User: The target is a nuclear transport factor 2 family protein from Comamonadaceae.

Target sequence: MIAIDPGAADAVSAAAERLRLAMISPDATLDLLLSDALSYGHSDGKVEGKTDLVTHLLSGRYQFVTIDISDQSVALNDGVAVVRHTLEADTNDAGQPGHVKLKVLGIWQQEGEHWKMLARQAVRLPAP

Starting nanobody, numbered sequentially: QVQLVESGGGLVQPRGSLRLSCAASGFTFKDYLMSWYRQAPGKEREMVSTISGTLGITNYSDSVKGRFTISRDNAKNTVYLHMNSLKPEDTAVYYCNASFDGSGPWGQGTQVTVSS

Here is the predicted structure of the unmutated complex.
């Protein structure tokens, strides 16, 4: 159940990069990059939809100062992409500094001419 | 084919009001951030206001904040700019746009002239 289309993989990777930037500096592009059906799972097991996630990013209740992505893979199956990566971030949620290192599963779906994140789940990596 | 058709411009006295409309076609309207830009003679085109697809997240340039209101009707594929308290410096051709970075395509625009 794996299809490889270099053009689609590049488009998904570009959308993921735009989302990384929009999570650091939240703006209206979040509306474009996230599916209306979004299921966003945090590393503590909390799950949010698009409206709540975007509201929290815009207000600074969730605040990413930096986001560094490594070990990213993209696997395509028709209009769906499975993106996995390691995410390391300095945070400042509601003004409280923090740091996280996560393994992230992202499911991206092609909706018309745009790739949008449909689902995401993060888990915390053990400390070394 | 993407089409953007601006209307509603005209000649207005200072402190007057106008409502601009932009009819859009050729793309899934609700999925696009819509923007108004304006260009005065001899000036670069500048962003005036933006509104996001389904969540309706708005932004305004400092020069129009508090005076202009952007809105959209996704059922009619239309974006609006309600302009109040107009000033001579608001005189420009107004364009709508369906990209977040101000790239094309562009329509012919609609002229707004505020008498001095």
């Amino acid at each position: 159940m794996i299809a490889i289309d270099p053009g689609a993989a590049d488009a998904v990777s570009a959308a993921a990069e735009r989302l990384r930037l929009a999570m650091i500096s939240p703006d209206a592009t979040l509306d474009l990059l996230l599916s209306d059906a979004l299921s966003y799972g945090h590393s503590d097991g909390k799950v949010e939809g698009k409206t709540d996630l975007v509201t929290h990013l815009l207000s600074g209740r969730y605040q990413f100062v930096t986001i560094d992505i490594s070990d990213q893979s993209v696997a395509l199956n028709d209009g769906v992409a499975v993106v996995r990566h390691t995410l390391e971030a300095d945070t400042n949620d509601a003004g409280q500094p923090g740091h996280v290192k996560l393994k992230v599963l992202g499911i991206w779906q092609q909706e018309g001419e745009h790739w949008k994140m449909l689902a995401r789940q993060a888990v915390r990596l053990p400390a070394p | 084919q993407v089409q953007l058709v601006e209307s509603g411009g005209g000649l207005v006295q200072p402190r007057g009001s106008l409502r601009l409309s932009c009819a859009a076609s050729g793309f899934t309207f609700k999925d696009y951030l819509m923007s108004w830009y304006r260009q005065a003679p001899g000036k670069e085109r500048e962003m005036v206001s933006t509104i996001s697809g389904t969540l309706g997240i708005t932004n305004y340039s400092d020069s129009v904040k508090g005076r202009f209101t952007i809105s959209r009707d996704n059922a009619k594929n239309t974006v609006y700019l309600h302009m109040n308290s107009l000033k001579p410096e608001d005189t420009a051709v107004y364009y709508c746009n369906a990209s977040f970075d101000g790239s094309g395509p562009w329509g012919q625009g609609t002229q707004v002239t505020v008498s001095s």

Reply: All structures and effects on binding here are computed predictions, not measured results.

User: The binder's Ile57 in CDR2 rests against target Ala28 and Leu58, while Gly102 in CDR3 has no steady contact. Is binding preserved, improved or reduced following I57L/G102S?

Reply: Reduced, by prediction, so the starting design remains the parent sequence. No reliable binding arrangement emerges. Leucine's different branching may fit this hydrophobic spot poorly, but serine could also be responsible.

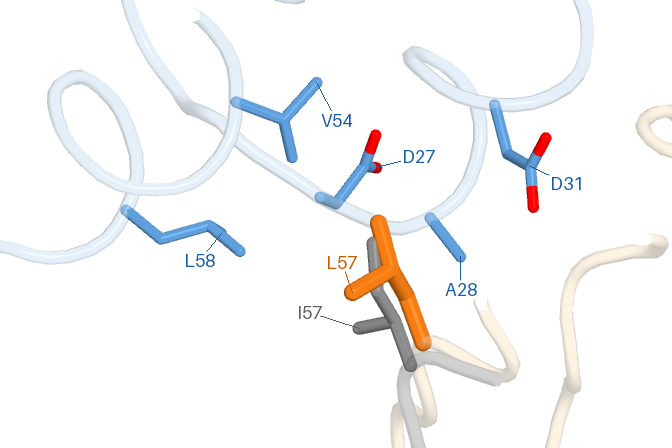
I57L is shown near target Ala28 and Leu58, with the old side chain gray, the new one orange and target residues blue. Only one of the repeated predictions is pictured each time, with dashes for its possible hydrogen bonds; the discussion ignores those that don't recur across predictions.

User: Is G102K alone, at that non-contacting glycine, bad news for binding?

Reply: Yes, predicted binding suffers, and the binder's placement becomes uncertain. The contacts don't explain why.

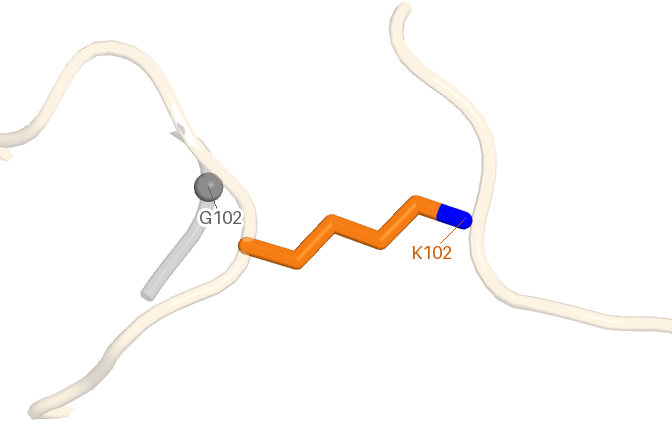
G102K is overlaid on the parent pose, with no target residue close enough to draw.

User: Leu55 in CDR2 lies against target Asp31, Lys50 and Val54, and its backbone hydrogen-bonds to that aspartate. Would L55K hurt the binder's grip?

Reply: Yes, it is expected to weaken binding, with no convincing complex. Lysine probably gives up hydrophobic packing while bringing positive charge near target Lys50.

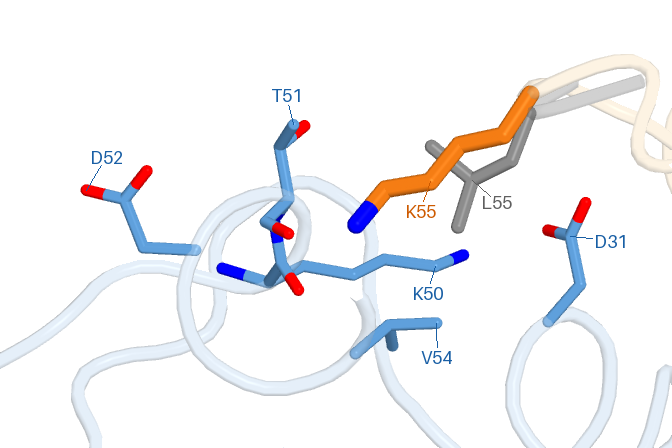
L55K is overlaid on the parent pose near target Asp31, Lys50 and Val54.

User: Ser52, also in CDR2, touches target Ala28 and hydrogen-bonds to target Asp31. What happens to binding with S52H/L55Q, which also replaces that leucine?

Reply: Predicted binding is reduced, and the pose is unresolved. Histidine may crowd the serine's site, or glutamine may be too polar beside target Val54.

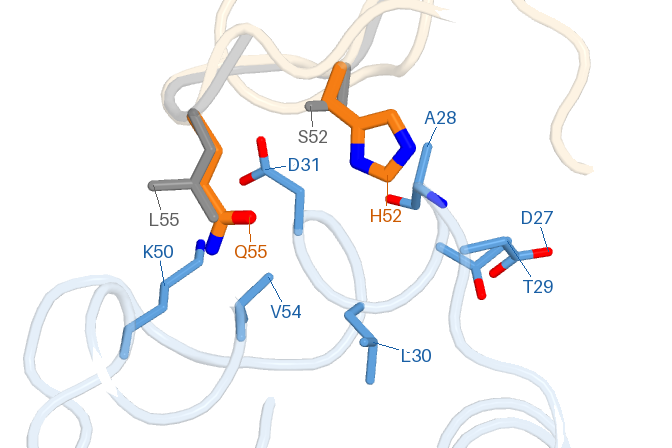
S52H/L55Q is overlaid on the parent pose near target Ala28, Asp31 and Val54.

User: Phe100 in CDR3 leans on target Arg18 and Thr29. Is pairing its replacement with the earlier lysine, F100Y/G102K, bad news?

Reply: No, the prediction is neutral, and the parent sequence stays. Tyr100 keeps those contacts and also reaches target Leu32, while Lys102 finds no steady partner. The lysine's effect seems to depend on context.

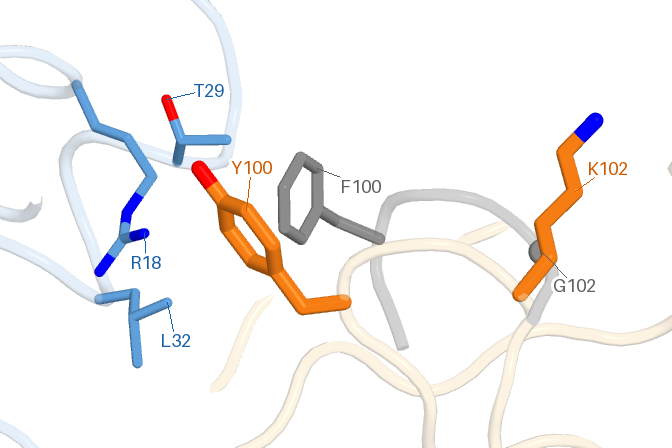
F100Y/G102K is shown with target Arg18, Thr29 and Leu32.

User: Phe27 in CDR1 only grazes target Glu113. Would F27H/L55K, again changing the leucine beside target Val54, hurt the grip?

Reply: Yes, modelled binding weakens, without a dependable pose. L55K does this alone, so little can be said about His27.

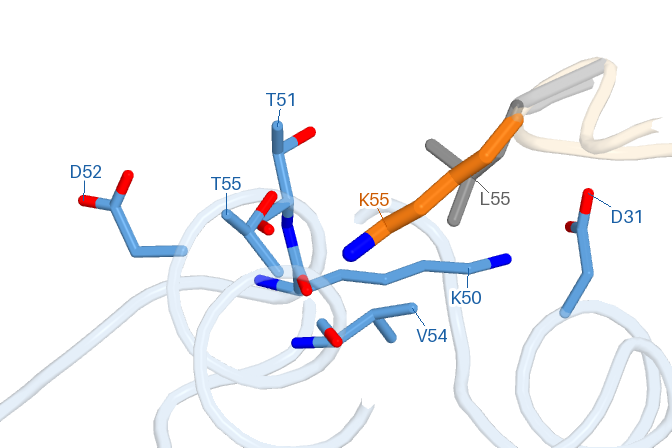
L55K is overlaid on the parent pose near target Asp31, Lys50 and Val54.

User: Gly56 in CDR2 just brushes target Asp31, Ser52's hydrogen-bond partner. Does S52T/G56Y preserve, improve or reduce binding?

Reply: It reduces predicted binding and leaves the docking uncertain. Threonine retains a hydroxyl, but its extra methyl or the large tyrosine may disturb the loop.

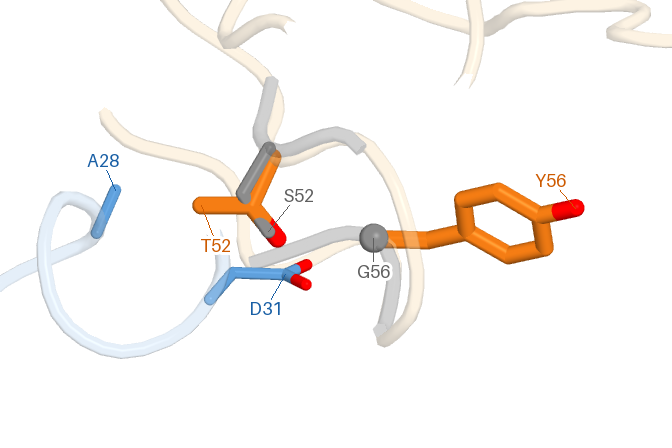
S52T/G56Y is overlaid on the parent pose near target Ala28 and Asp31.

User: Ser52 and Leu55 both contact target Asp31. Is S52D/L55Y bad news?

Reply: Yes, binding is expected to suffer, and no clear pose appears. Asp52 could repel the target's aspartate, and tyrosine may be too bulky for the leucine's place.

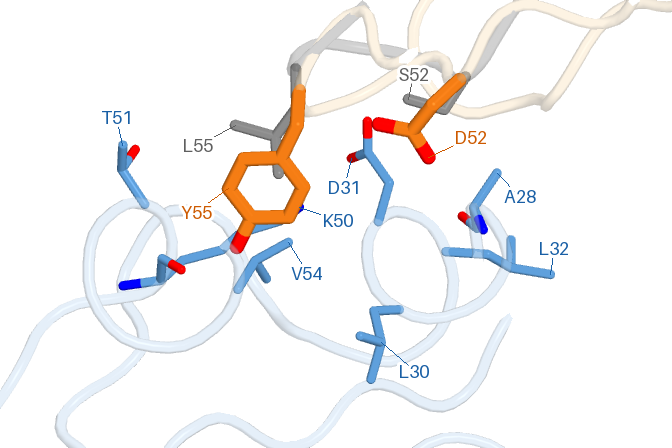
S52D/L55Y is overlaid on the parent pose near target Asp31, Lys50 and Val54.

User: In CDR1, Thr28 skims target Glu113 and Leu33 touches target Ala28. Would T28N/L33V hurt the grip?

Reply: No, predicted binding holds steady, and neither replacement is kept. Val33 still meets target Ala28, suggesting a smaller hydrophobic residue suffices. Asn28 has no steady contact, and the salt bridge from binder Asp31 to target Lys116 disappears.

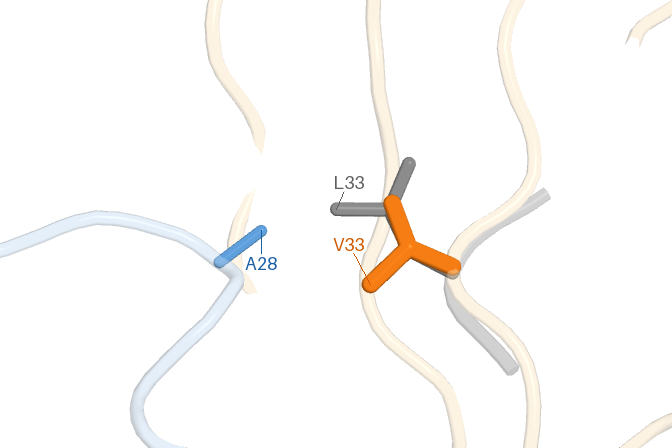
L33V is shown beside target Ala28.

User: Returning to the serine and leucine around target Asp31, how does binding respond to S52N/L55N?

Reply: It is reduced in the prediction, with no trustworthy placement. Asparagine can hydrogen-bond, but may be too large at 52 or too polar at 55.

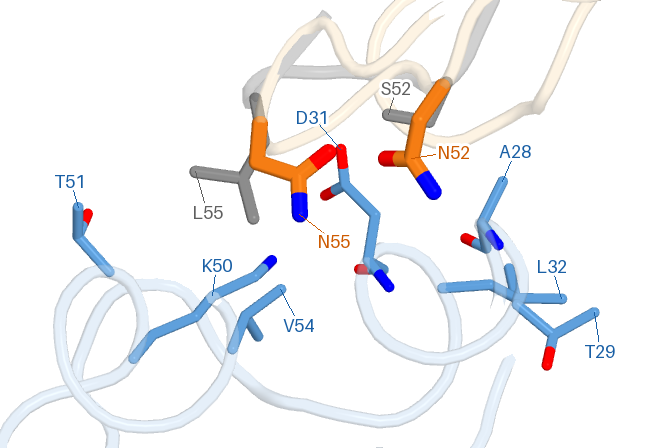
S52N/L55N is overlaid on the parent pose near target Ala28, Asp31 and Val54.

User: Gly53 hydrogen-bonds through its backbone to target Asp31, as Leu55 does. Is G53E/L55H bad news?

Reply: Yes, computed binding suffers, and the complex is poorly defined. Glutamate may repel that aspartate, though losing the leucine could be enough.

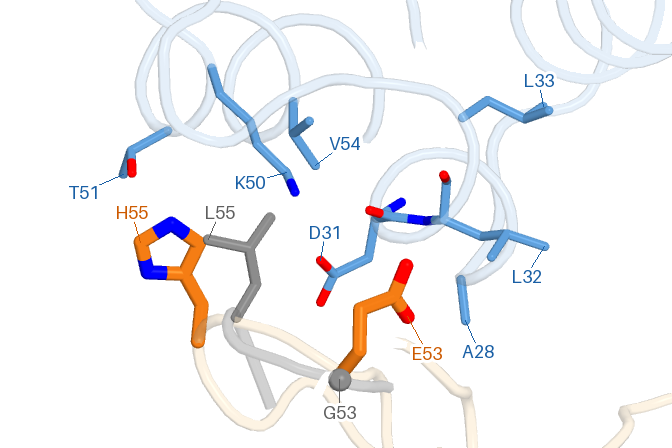
G53E/L55H is overlaid on the parent pose near target Asp31, Leu32 and Val54.

User: Would G53N, replacing only that backbone-bonded glycine, hurt the grip?

Reply: No, it greatly improves predicted binding, and this design becomes the parent sequence. Asn53 keeps the backbone bond and adds hydrogen bonds to target Asp31 and to the backbone of target Asp31 and Leu32. A neutral amide probably suits these exposed polar groups on the helix. Binder Leu33 also gains target Thr29, and binder Asn59 bonds to the backbone of target Ala28, although the salt bridge to target Lys116 is lost.

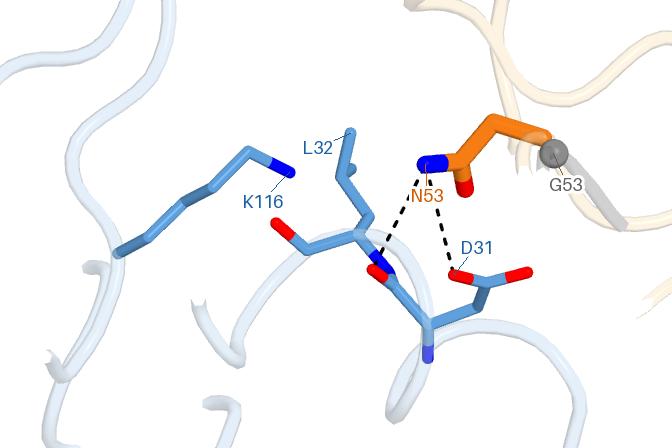
G53N is shown with target Asp31, Leu32 and Lys116.

User: In CDR1, Tyr32 hydrogen-bonds to target Glu113 and rests on His114, while Leu33 touches target Ala28 and Thr29. Is binding preserved, improved or reduced following Y32N/L33R?

Reply: Sharply reduced, by prediction, with no credible pose. Losing the aromatic ring or placing a long, charged residue against target Ala28 could each be costly.

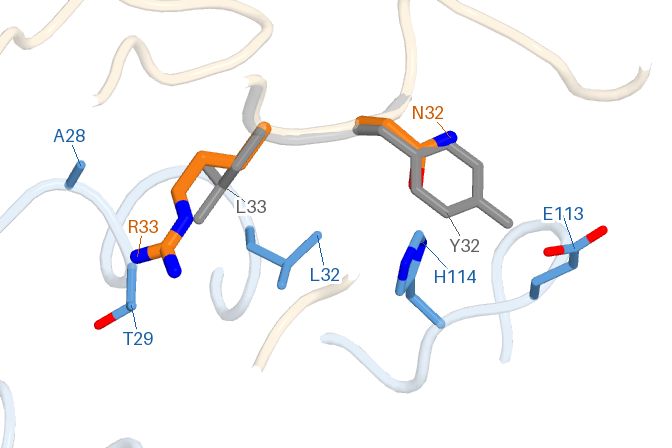
Y32N/L33R is overlaid on the parent pose near target Ala28, Thr29, Glu113 and His114.

User: Met34 in CDR1 has no steady contact, and Phe100 now touches target Arg18, Thr29 and Leu32. Is M34L/F100Y bad news?

Reply: No, good news: predicted binding rises, and both replacements join the parent sequence. Tyr100 keeps the same partners, Leu34 makes no steady contact, and binder Asn59 now touches target Asp27. Leucine might adjust the binder's internal packing, or tyrosine might suit a partly polar site, but neither can be credited alone.

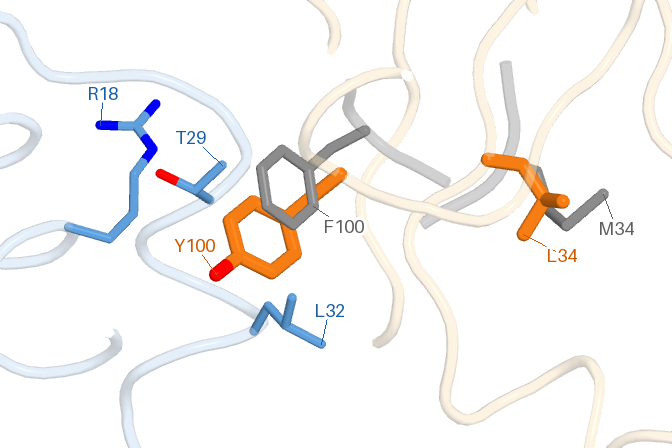
M34L/F100Y is shown with target Arg18, Thr29 and Leu32.

User: Neither Gly102 nor Ser103 in CDR3 steadily touches the target. Would G102K/S103P hurt the grip?

Reply: No, modelled binding improves, and both are carried forward. Neither new residue makes steady contact, so the effect may be indirect, perhaps through proline stiffening the loop. Binder Asp31 regains its salt bridge to target Lys116, and binder Leu33 shifts from target Ala28 and Thr29 to Leu32. Asn53 also settles against target Leu32 while giving up a hydrogen bond to target Asp31.

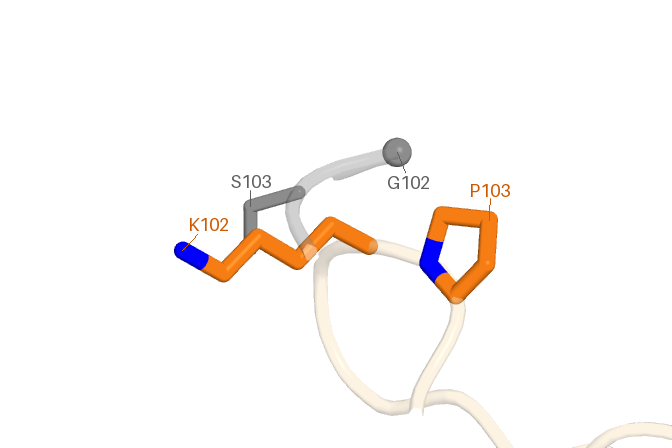
G102K/S103P is shown, with no target residue close enough to draw.

User: Phe27 still grazes target Glu113, while Tyr32 packs against and hydrogen-bonds to both target Glu113 and His114. What does F27P/Y32R do to binding?

Reply: Predicted binding is greatly reduced. Arg32 forms a salt bridge with target Glu113 but loses His114, and Pro27 has no steady contact. Binder Leu33 and Asn59 recover earlier contacts, yet the bridge to target Lys116 goes, as do hydrogen bonds from binder Thr54 to target Asp31 and Asp36. Charge pairing may be a poor substitute for the ring, or proline may distort CDR1.

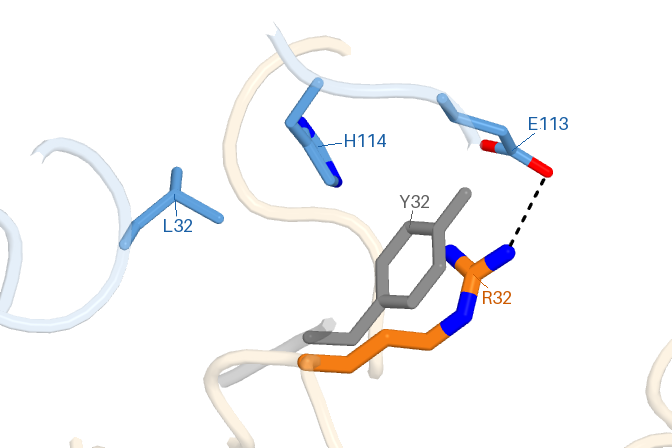
Y32R is shown with target Leu32, Glu113 and His114.

User: Tyr100 now lies against target Leu32 and His114, and its backbone hydrogen-bonds to target Arg18. Is Y100H bad news?

Reply: Yes, binding is expected to suffer, so the tyrosine stays. His100 keeps those contacts, but binder Tyr32 stops packing against target Glu113 and His114. The larger, more hydrophobic ring may help support that neighbouring patch.

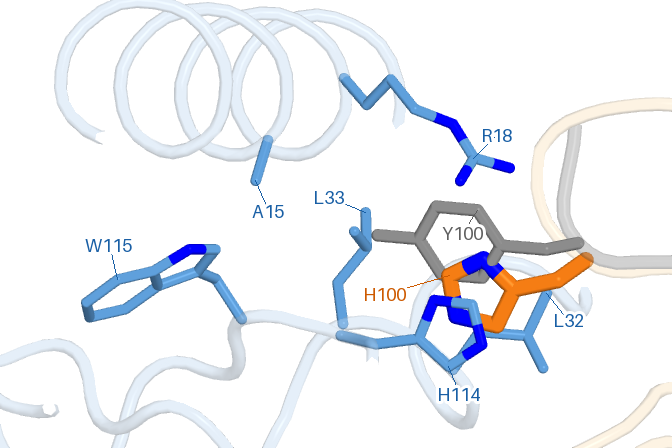
Y100H is shown with target Arg18, Leu32 and His114.

User: Which design is best overall, and what does this target want?

Reply: The best carries M34L/G53N/F100Y/G102K/S103P, with a confidently modelled interface and far better predicted binding than the start.

Its sequence: QVQLVESGGGLVQPRGSLRLSCAASGFTFKDYLLSWYRQAPGKEREMVSTISNTLGITNYSDSVKGRFTISRDNAKNTVYLHMNSLKPEDTAVYYCNASYDKPGPWGQGTQVTVSS

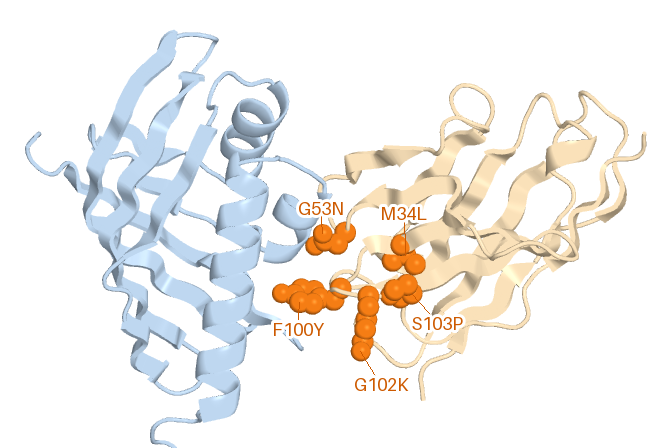
The final complex shows the target in pale blue, the binder in pale orange and the changed side chains as orange spheres.

The predictions favor a CDR2 that surrounds target Asp31 with hydrogen bonds, using a small Ser52, a neutral Asn53 and Thr54, which also reaches target Asp36 and Lys50. Asn53 is the clearest gain from a single replacement. Beside these, binder Leu55 and Ile57 supply aliphatic packing against target Val54 and Leu58.

They also favor aromatic residues at binder positions 32 and 100: Tyr32 against target Glu113 and His114, and Tyr100 by target Arg18, Leu32 and His114. Binder position 33 suits a modest hydrophobic side chain, while the salt bridge from binder Asp31 to target Lys116 appears dispensable. Leu34, Lys102 and Pro103 belong to favorable combinations without steadily touching the target.

The predictions argue against lysine at 55 and histidine at 100. Less certainly, since those replacements come in pairs, they discourage other polar or bulky residues at 55, enlarging Ser52, placing acids near target Asp31 and removing the ring of Tyr32.